# Editing an antibody Fv against a DUF5655 protein

The binder covered a mixed surface of helix, strand and loop on a DUF5655 domain-containing protein from Bacillales.

Target sequence: MNNLKEIFLKNNYNIKKETTKAVEFENIFVKQVVYLLPNQEISIVLNPKIVEGNEELETKSFKKYHSTALKQFPKKRNKGKQPINYGYSFKFQSDNELNTFLSNFNSRFCE

Starting Fv: VH: QVQLQQSGPRLVRPSQTLSLTCAISGDSVSRRLIIWNWIRQSPSRGLEWLGYTLIFRDVNNDYAVSVKSRITVNPDTSRNQFTLQLNSVTPEDTALYYCARSKTPYVFEYWGQGTLVTVSS VL: QSALTQPASVSGSPGQSITISCTGTSSVDIELDLVSWYQQHPDKAPKVLLYYVDKRPSGVSSRFSGSKSGNTASLTISGLQAEDQADYHCSSYARSQNWVFGGGTKLTVL

Modelled complex:
Amino acid sequence: MNNLKEIFLKNNYNIKKETTKAVEFENIFVKQVVYLLPNQEISIVLNPKIVEGNEELETKSFKKYHSTALKQFPKKRNKGKQPINYGYSFKFQSDNELNTFLSNFNSRFCE
Amino acid sequence: QVQLQQSGPRLVRPSQTLSLTCAISGDSVSRRLIIWNWIRQSPSRGLEWLGYTLIFRDVNNDYAVSVKSRITVNPDTSRNQFTLQLNSVTPEDTALYYCARSKTPYVFEYWGQGTLVTVSS
Amino acid sequence: QSALTQPASVSGSPGQSITISCTGTSSVDIELDLVSWYQQHPDKAPKVLLYYVDKRPSGVSSRFSGSKSGNTASLTISGLQAEDQADYHCSSYARSQNWVFGGGTKLTVL
Repeated sequence: MNNLKEIFLKNNYNIKKETTKAVEFENIFVKQVVYLLPNQEISIVLNPKIVEGNEELETKSFKKYHSTALKQFPKKRNKGKQPINYGYSFKFQSDNELNTFLSNFNSRFCE
Repeated sequence: QVQLQQSGPRLVRPSQTLSLTCAISGDSVSRRLIIWNWIRQSPSRGLEWLGYTLIFRDVNNDYAVSVKSRITVNPDTSRNQFTLQLNSVTPEDTALYYCARSKTPYVFEYWGQGTLVTVSS
Repeated sequence: QSALTQPASVSGSPGQSITISCTGTSSVDIELDLVSWYQQHPDKAPKVLLYYVDKRPSGVSSRFSGSKSGNTASLTISGLQAEDQADYHCSSYARSQNWVFGGGTKLTVL
């Protein structure tokens, strides 16, 4: 967990909130929010507003992820219940994969 | 070369607002991926990061929890400077105030000369 | 009250090596992999010596080196010189405070 947090911090993210369900990271420059999930896999959740309509990100995403922990993300109805927050989850096999993803993801804001 | 020149009053009365200015030469307050900080130093607290401002599409700010309710940091692109305002000061706000630039986040590479501000009656 | 604890003072003789420690009070709140070190001479602003534990900016002597073990980061000054007499501050990321500094260490060169 601490190694993954370092990767976010070195990629210009601050920790804004940490719960048992997710760590909320926010980019220092553009205020873009990303969630890190505290499970055995290296899993992050991206904002639907960034993923939807972006062919590369939609293709790379694992699936929609619904959780009330995603406080900064929009809500969407899941199976007839009250709307809850959602995003798109992404999985990585290594720290290096996550770092490369975040570096590439951030580079479009530096142009 | 980047230089940061500070100005502002050296004496402020309790309950008033402390206002300081950091003028930038050799760089721009609106330069992308650059963070403009205020840091203070006192014998009792040592160095204390207070907050920052930056411009990247929009003005973004963040502040230390200890002063968040009383602080404002603003850029001024027309004068190429940034300012600190600290409201409702007490004698515990007496300190040597520095402005500083970060390119690598939270690595303060350039510092102003410092302004000693005394808060007393 | 800092989340980073430094010794108040250290001393050494010219030519010796000395080490200044910087210890976090809780590893959950402090990211020591982001630790940086600053040198401050009397009446001067701090100057960055190291960042990200051991990275040295251009123009900083190789006599300054850094390391981290467990919950402690260390600055080592080898070949101590009279001009090294100064205050030394560590800093790192603290989640709720964004960025914090240690209490500082006064180095005396005897």

On the target, a helix presented Asn2, Lys5, Glu6, Leu9 and Lys10, and strands supplied Asn14, Ile15, Lys16 and Lys31. Loops added Asn12, Ile28, Phe29, Val30 and the terminal Cys110 and Glu111.

Binder residues are marked VH or VL, and unmarked residues belong to the target. Numbering runs sequentially along each chain, without an antibody scheme. All structures and outcomes were computed predictions of the interface, not measurements. Each mutant was made from the baseline, the best design up to that point, and compared with it.

## 1. VL Y93F

The predicted consequence of VL Y93F was weakened binding, and the baseline stood. In CDR-L3, VL Tyr93 had rested against Leu9 and hydrogen-bonded to the backbone of Ile15. The mutant could not be placed reliably on the target. Since phenylalanine lacks only the hydroxyl, that hydrogen bond probably mattered.

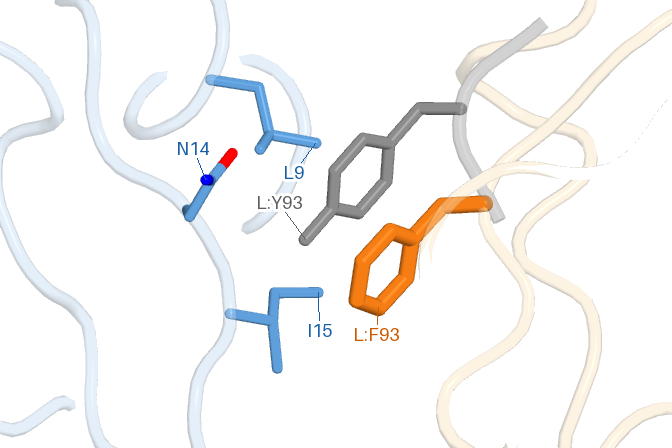
VL Y93F near Leu9, Asn14 and Ile15, with the old side chain gray, the new one orange and target residues blue. Dashes in these pictures mark polar contacts in a single prediction; the text goes by what most predictions agree on, which may be fewer bonds.

## 2. VH N61M and VH P105D

Grafting VH N61M and VH P105D onto the baseline greatly loosened its predicted grip, and neither was kept. VH Asn61 in CDR-H2 had only grazed Lys31, while VH Pro105 in CDR-H3 had packed against Ile28. Aspartate would plausibly suit that nonpolar neighbour poorly, but with two edits and no dependable pose, the cause stayed open.

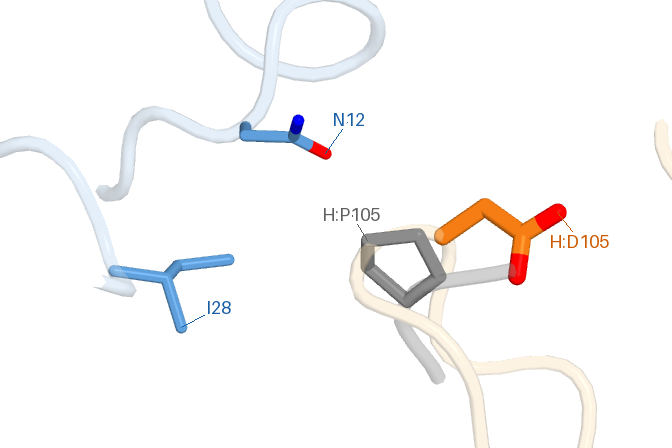
VH P105D near Asn12 and Ile28, with the mutant laid onto the earlier design's pose.

## 3. VL D33G

VL D33G left the binder's modelled hold far tighter, and this mutant became the baseline. VL Asp33 in CDR-L1 had pressed against Glu6, putting two negative charges together. Glycine only brushed Glu6 and Lys10, so relief of repulsion was a likely explanation.

Elsewhere, VH Tyr106 gained packing with Leu9 and a hydrogen bond to the Tyr13 backbone, and VL Leu32 met Asn2. VL Glu31 lost its packing with Leu9, as did VL Arg95 with Ile15.

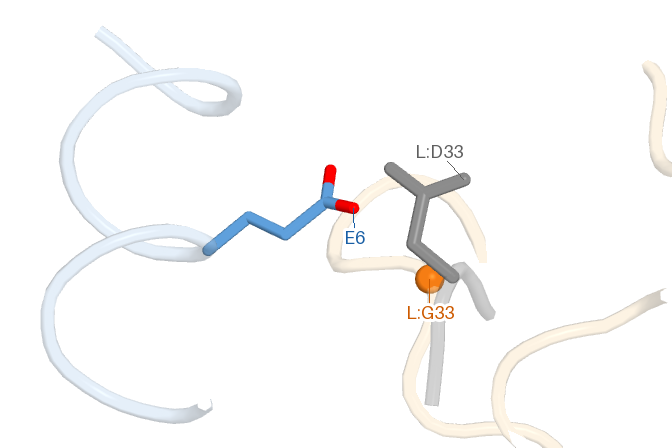
VL D33G beside target Glu6.

## 4. VH I35N

VH I35N resulted in much weaker predicted binding and was set aside. VH Ile35 in CDR-H1 had lain against the ring of Phe29. Asparagine is similar in size but polar, which suggested that this spot needed a hydrophobic side chain. The mutant's pose was too uncertain to show its contacts.

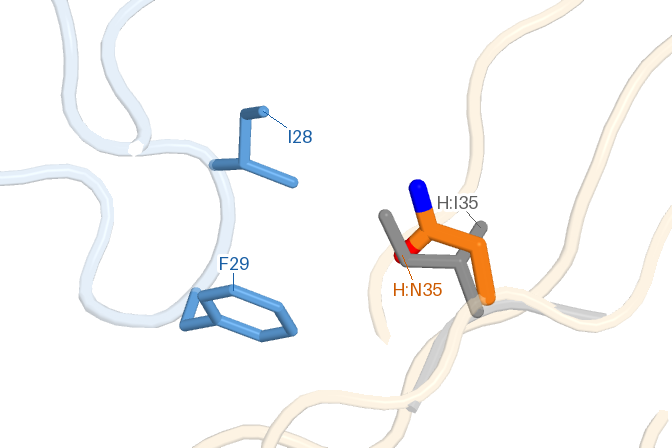
VH I35N near Ile28 and Phe29, with the mutant superposed on the earlier design's pose.

## 5. VH I34W and VH L54F

Adding VH I34W and VH L54F sharply loosened the computed grip, so the baseline stayed. VH Ile34 in CDR-H1 had skimmed Phe29, whereas tryptophan found no lasting contact. VH Leu54 in CDR-H2 had packed against Phe29, and phenylalanine reached Ile28 as well.

However, VH Asn60 lost both its hydrogen bond to the Phe29 backbone and its packing with Lys31, and VH Phe56 parted from Phe109. Added bulk at either edited site may have displaced CDR-H2.

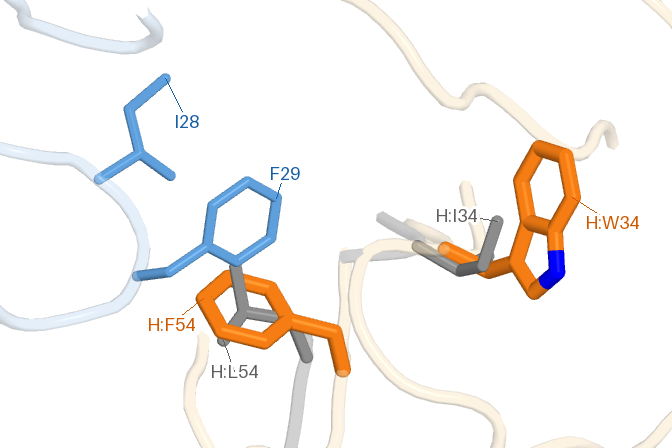
VH L54F and VH I34W with target Ile28 and Phe29.

## 6. VH Y106D

VH Y106D left the predicted hold about as it was and was not adopted. VH Tyr106 in CDR-H3 had packed against Leu9 and hydrogen-bonded to Asn14 and the Tyr13 backbone; aspartate kept none of this. VH Asn60 gained a hydrogen bond to the Ile28 backbone, while VH contacts with Phe109 and Cys110 fell away. The contacts did not explain why these losses cost so little.

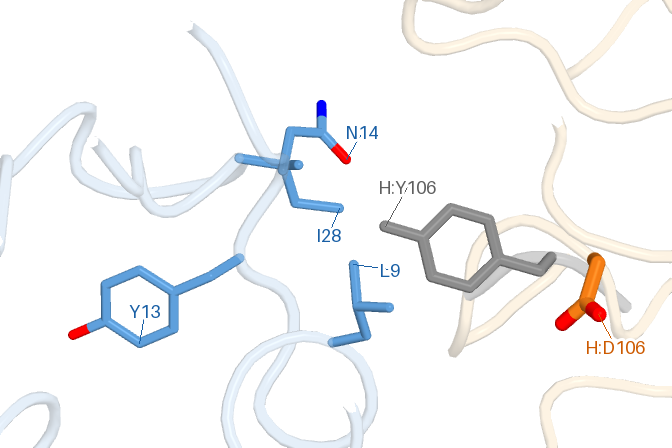
VH Y106D with target Leu9, Tyr13, Asn14 and Ile28.

## 7. VL Y52G and VL Y93L

The consequence of VL Y52G with VL Y93L was greatly weakened binding in the model, and both were dropped. Glycine removed the CDR-L2 ring that had lain against Lys10. VL Leu93 still touched Leu9 but could not hydrogen-bond to the Ile15 backbone.

VH Thr104 gained contacts with Asn12, while VH Arg32 lost its bond to the Cys110 backbone and VL Leu32 its packing with Lys5. Either missing tyrosine could have contributed to the decline.

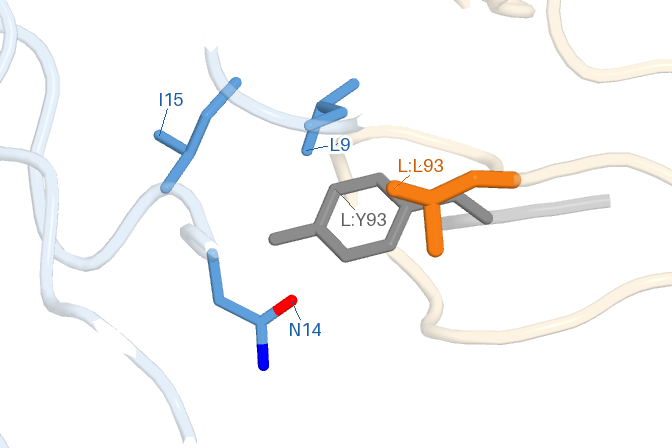
VL Y93L with target Leu9, Asn14 and Ile15.

## 8. VH L33G and VL Q97D

Grafting VH L33G and VL Q97D onto the baseline improved its predicted grip, and both were carried forward. VL Gln97 in CDR-L3 had no consistent partner, but aspartate formed a salt bridge with Lys16. VH Leu33 in CDR-H1 had packed against Phe29 and Cys110, whereas glycine only grazed Phe29.

VH Arg57 and VH Asn60 gained hydrogen bonds to the backbones of Val30 and Ile28, respectively, as VH contacts with Phe109 and Cys110 were lost. The new charge pair was a plausible source of the gain, though neither edit was tried alone.

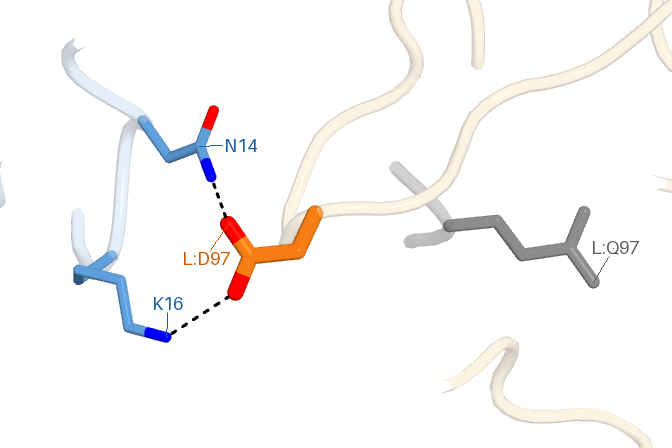
VL Q97D near Asn14 and Lys16, with the old binder laid onto the new pose.

## 9. VH R32S and VL Y52F

VH R32S and VL Y52F left the modelled hold looser and were not kept. VH Arg32 in CDR-H1 had formed a salt bridge with Glu111, while the short, neutral serine made no stable contact. VL Phe52 packed against Lys10 as tyrosine had. The CDR-H2 hydrogen bonds to the Val30 and Ile28 backbones also disappeared. The lost salt bridge seemed the likelier cause, although a role for the tyrosine hydroxyl was not excluded.

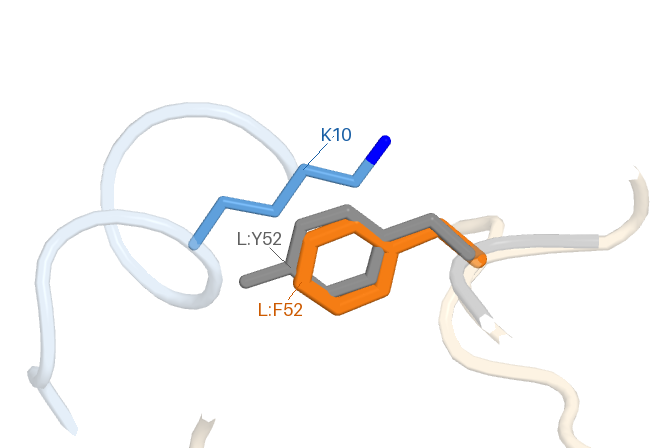
VL Y52F beside target Lys10.

## 10. VL E31S

VL E31S roughly preserved predicted binding, and the baseline was retained. VL Glu31 in CDR-L1 had made only glancing contact with Asn2 and Glu6, and serine hydrogen-bonded to Asn2. VH Pro105 gained packing with Ile28, while VH Arg57 lost its bond to Val30. These changes may have offset one another.

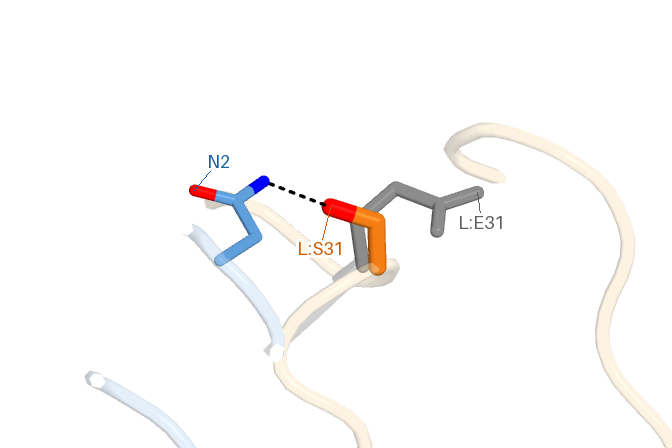
VL E31S beside target Asn2.

## 11. VL D29V and VL L34F

Introducing VL D29V and VL L34F loosened the predicted grip considerably, and the pair was discarded. Both lay in CDR-L1. VL Asp29 had scarcely reached Asn2, and valine held no contact. VL Leu34 had packed against Leu9, while phenylalanine spread across Glu6, Leu9 and Lys10.

VH Phe56 regained Cys110, but VL Tyr52 lost Lys10. The larger ring may have crowded out that tyrosine, though its effect was not separated from the valine's.

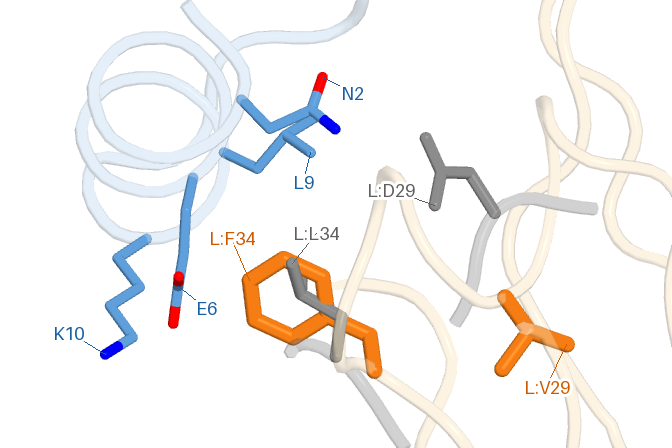
VL L34F and VL D29V with target Asn2, Glu6, Leu9 and Lys10.

## 12. VH G33D and VH F56R

VH G33D and VH F56R left the computed hold essentially unchanged, so the baseline stood. VH Asp33, like glycine, only brushed Phe29. VH Phe56 in CDR-H2 had packed against Phe29 and Val30; arginine kept the Phe29 contact and formed a salt bridge with Glu111. VH Arg57 lost its bond to Val30. With its long aliphatic stem and charged tip, VH Arg56 may have traded some packing for electrostatic attraction.

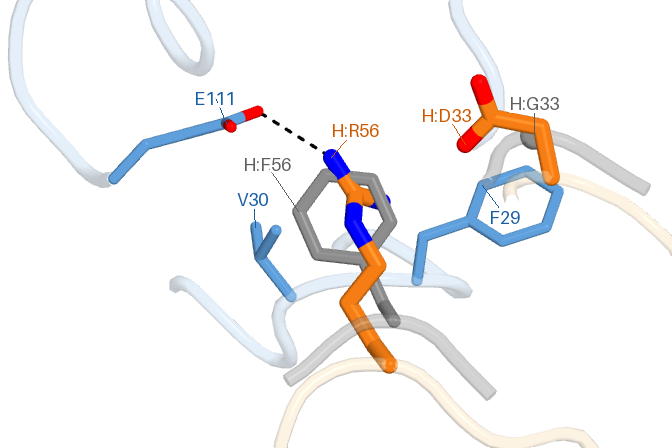
VH F56R and VH G33D with target Phe29, Val30 and Glu111.

## 13. VH R32Y and VL D97Y

The predicted consequence of VH R32Y with VL D97Y was weakened binding, and neither went forward. VH Tyr32 packed against Cys110 in place of arginine's salt bridge to Glu111. VL Tyr97 gave up aspartate's salt bridge to Lys16 and found no regular partner. The bond from VH Arg57 to Val30 also went. Losing complementary charges probably hurt, but the share of each was unresolved.

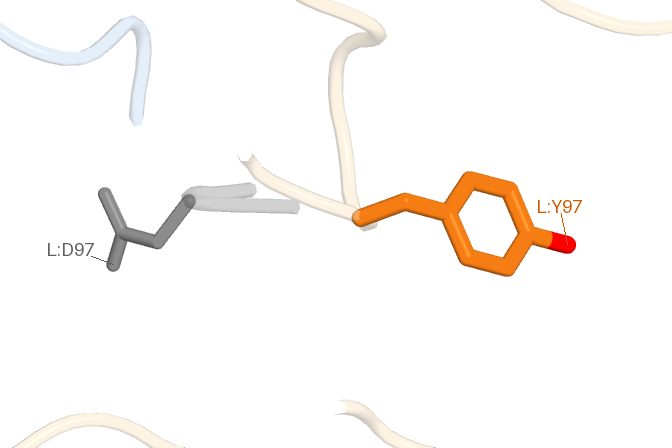
VL D97Y, with the old binder laid onto the new pose and no target residue close enough to draw.

## 14. VH I35W

Placing VH I35W on the baseline severely loosened its modelled grip, and isoleucine stayed. VH Ile35 had nestled against both Ile28 and Phe29, and the mutant yielded no trustworthy pose. Tryptophan is largely hydrophobic but much bigger. Taken with the asparagine result, this suggested that both size and polarity were constrained here.

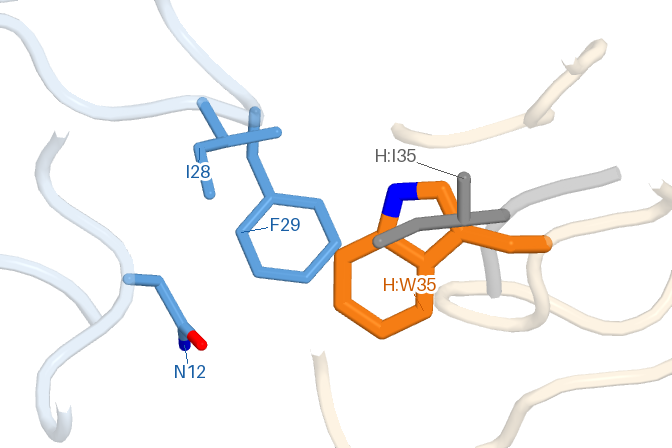
VH I35W with target Asn12, Ile28 and Phe29.

## 15. VH T104N and VL G33E

VH T104N and VL G33E left the predicted hold far looser and were rejected. Neither threonine nor asparagine at VH 104, in CDR-H3, engaged the target consistently. VL Glu33 pressed a negative charge against Glu6, where glycine had made little contact.

VL Arg95 regained packing with Ile15, but the CDR-H2 bonds to the Val30 and Ile28 backbones were lost. Renewed repulsion fitted the earlier result with VL Asp33, although this mutant did not isolate it.

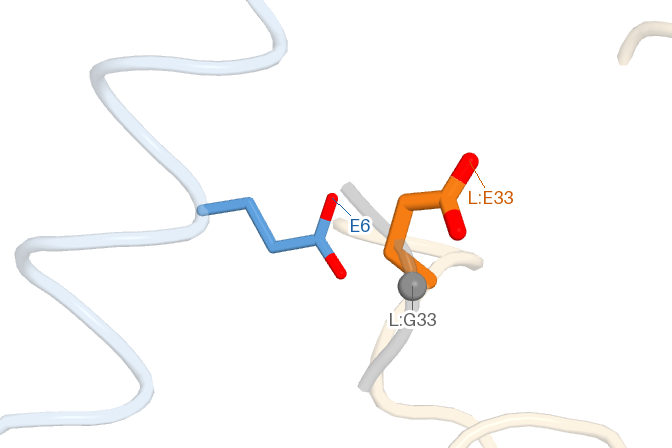
VL G33E beside target Glu6.

## 16. VL L32N

VL L32N weakened computed binding and was not retained. VL Leu32 in CDR-L1 had packed against Asn2, and asparagine touched both Asn2 and Lys5. VL Lys68 gained a salt bridge with Glu6 and VH Pro105 met Ile28, while VH Arg57 lost its bond to Val30. These changes, mostly gains, did not account for the decline.

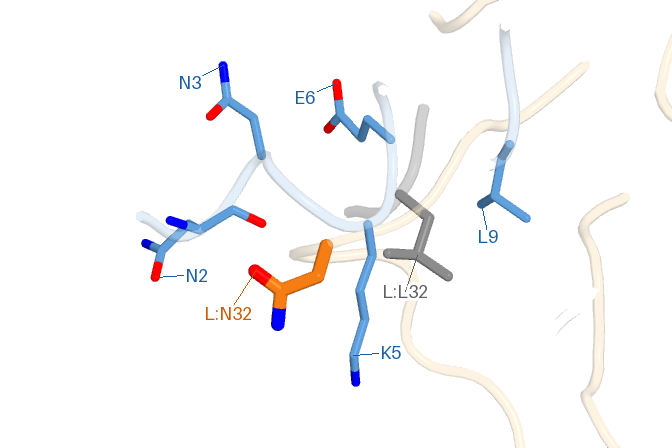
VL L32N with target Asn2, Asn3, Lys5, Glu6 and Leu9.

## 17. VH G33Y

Grafting VH G33Y onto the baseline left its predicted grip about the same, and glycine was kept. Where VH Gly33 had hardly met Phe29, tyrosine packed against it and hydrogen-bonded to Glu111. The added contacts brought no clear benefit, suggesting a tolerant position that contributed little.

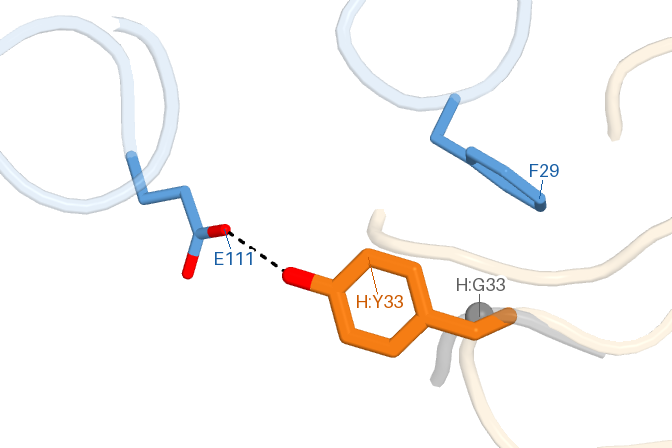
VH G33Y with target Phe29 and Glu111.

## The best design

Mutant 8 was the best overall, carrying VL D33G, VH L33G and VL Q97D. Its predicted binding was far better than that of the starting Fv, and its interface was modelled with moderate confidence.

Final Fv: VH: QVQLQQSGPRLVRPSQTLSLTCAISGDSVSRRGIIWNWIRQSPSRGLEWLGYTLIFRDVNNDYAVSVKSRITVNPDTSRNQFTLQLNSVTPEDTALYYCARSKTPYVFEYWGQGTLVTVSS VL: QSALTQPASVSGSPGQSITISCTGTSSVDIELGLVSWYQQHPDKAPKVLLYYVDKRPSGVSSRFSGSKSGNTASLTISGLQAEDQADYHCSSYARSDNWVFGGGTKLTVL

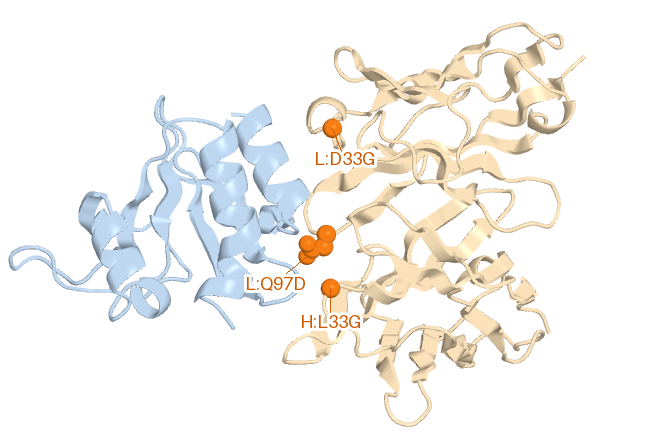
The whole final complex, with the target pale blue, the binder pale orange and side chains that differ from the start as orange spheres.

## What this target wants from a binder

Around the Ile28–Val30 loop, the predictions favored medium-sized hydrophobic side chains, most clearly VH Ile35, where both a polar and a bulky replacement fared much worse. VH Leu54 and VH Phe56 completed the packing, and VH Asn60 hydrogen-bonded to the loop's backbone. Paired edits that added bulk at VH 34 and VH 54, or included aspartate at VH 105, were disfavored.

Along the helix, the predictions favored glycine at VL 33, with acidic side chains kept away from Glu6. They preferred tyrosine at VL 93, its ring against Leu9 and its hydroxyl bonded to the Ile15 backbone, and leucine over asparagine at VL 32. VL Leu34 against Leu9 and VL Tyr52 against Lys10 had support only from paired edits.

Paired edits also pointed to keeping complementary charges, with VL Asp97 facing Lys16 and VH Arg32 facing Glu111. VH 33, VH 106 and VL 31 tolerated the replacements tried. Overall, the predictions favored matched charge, well-fitted hydrophobic packing and a hydrogen bond to the Ile15 backbone over simply adding contacts.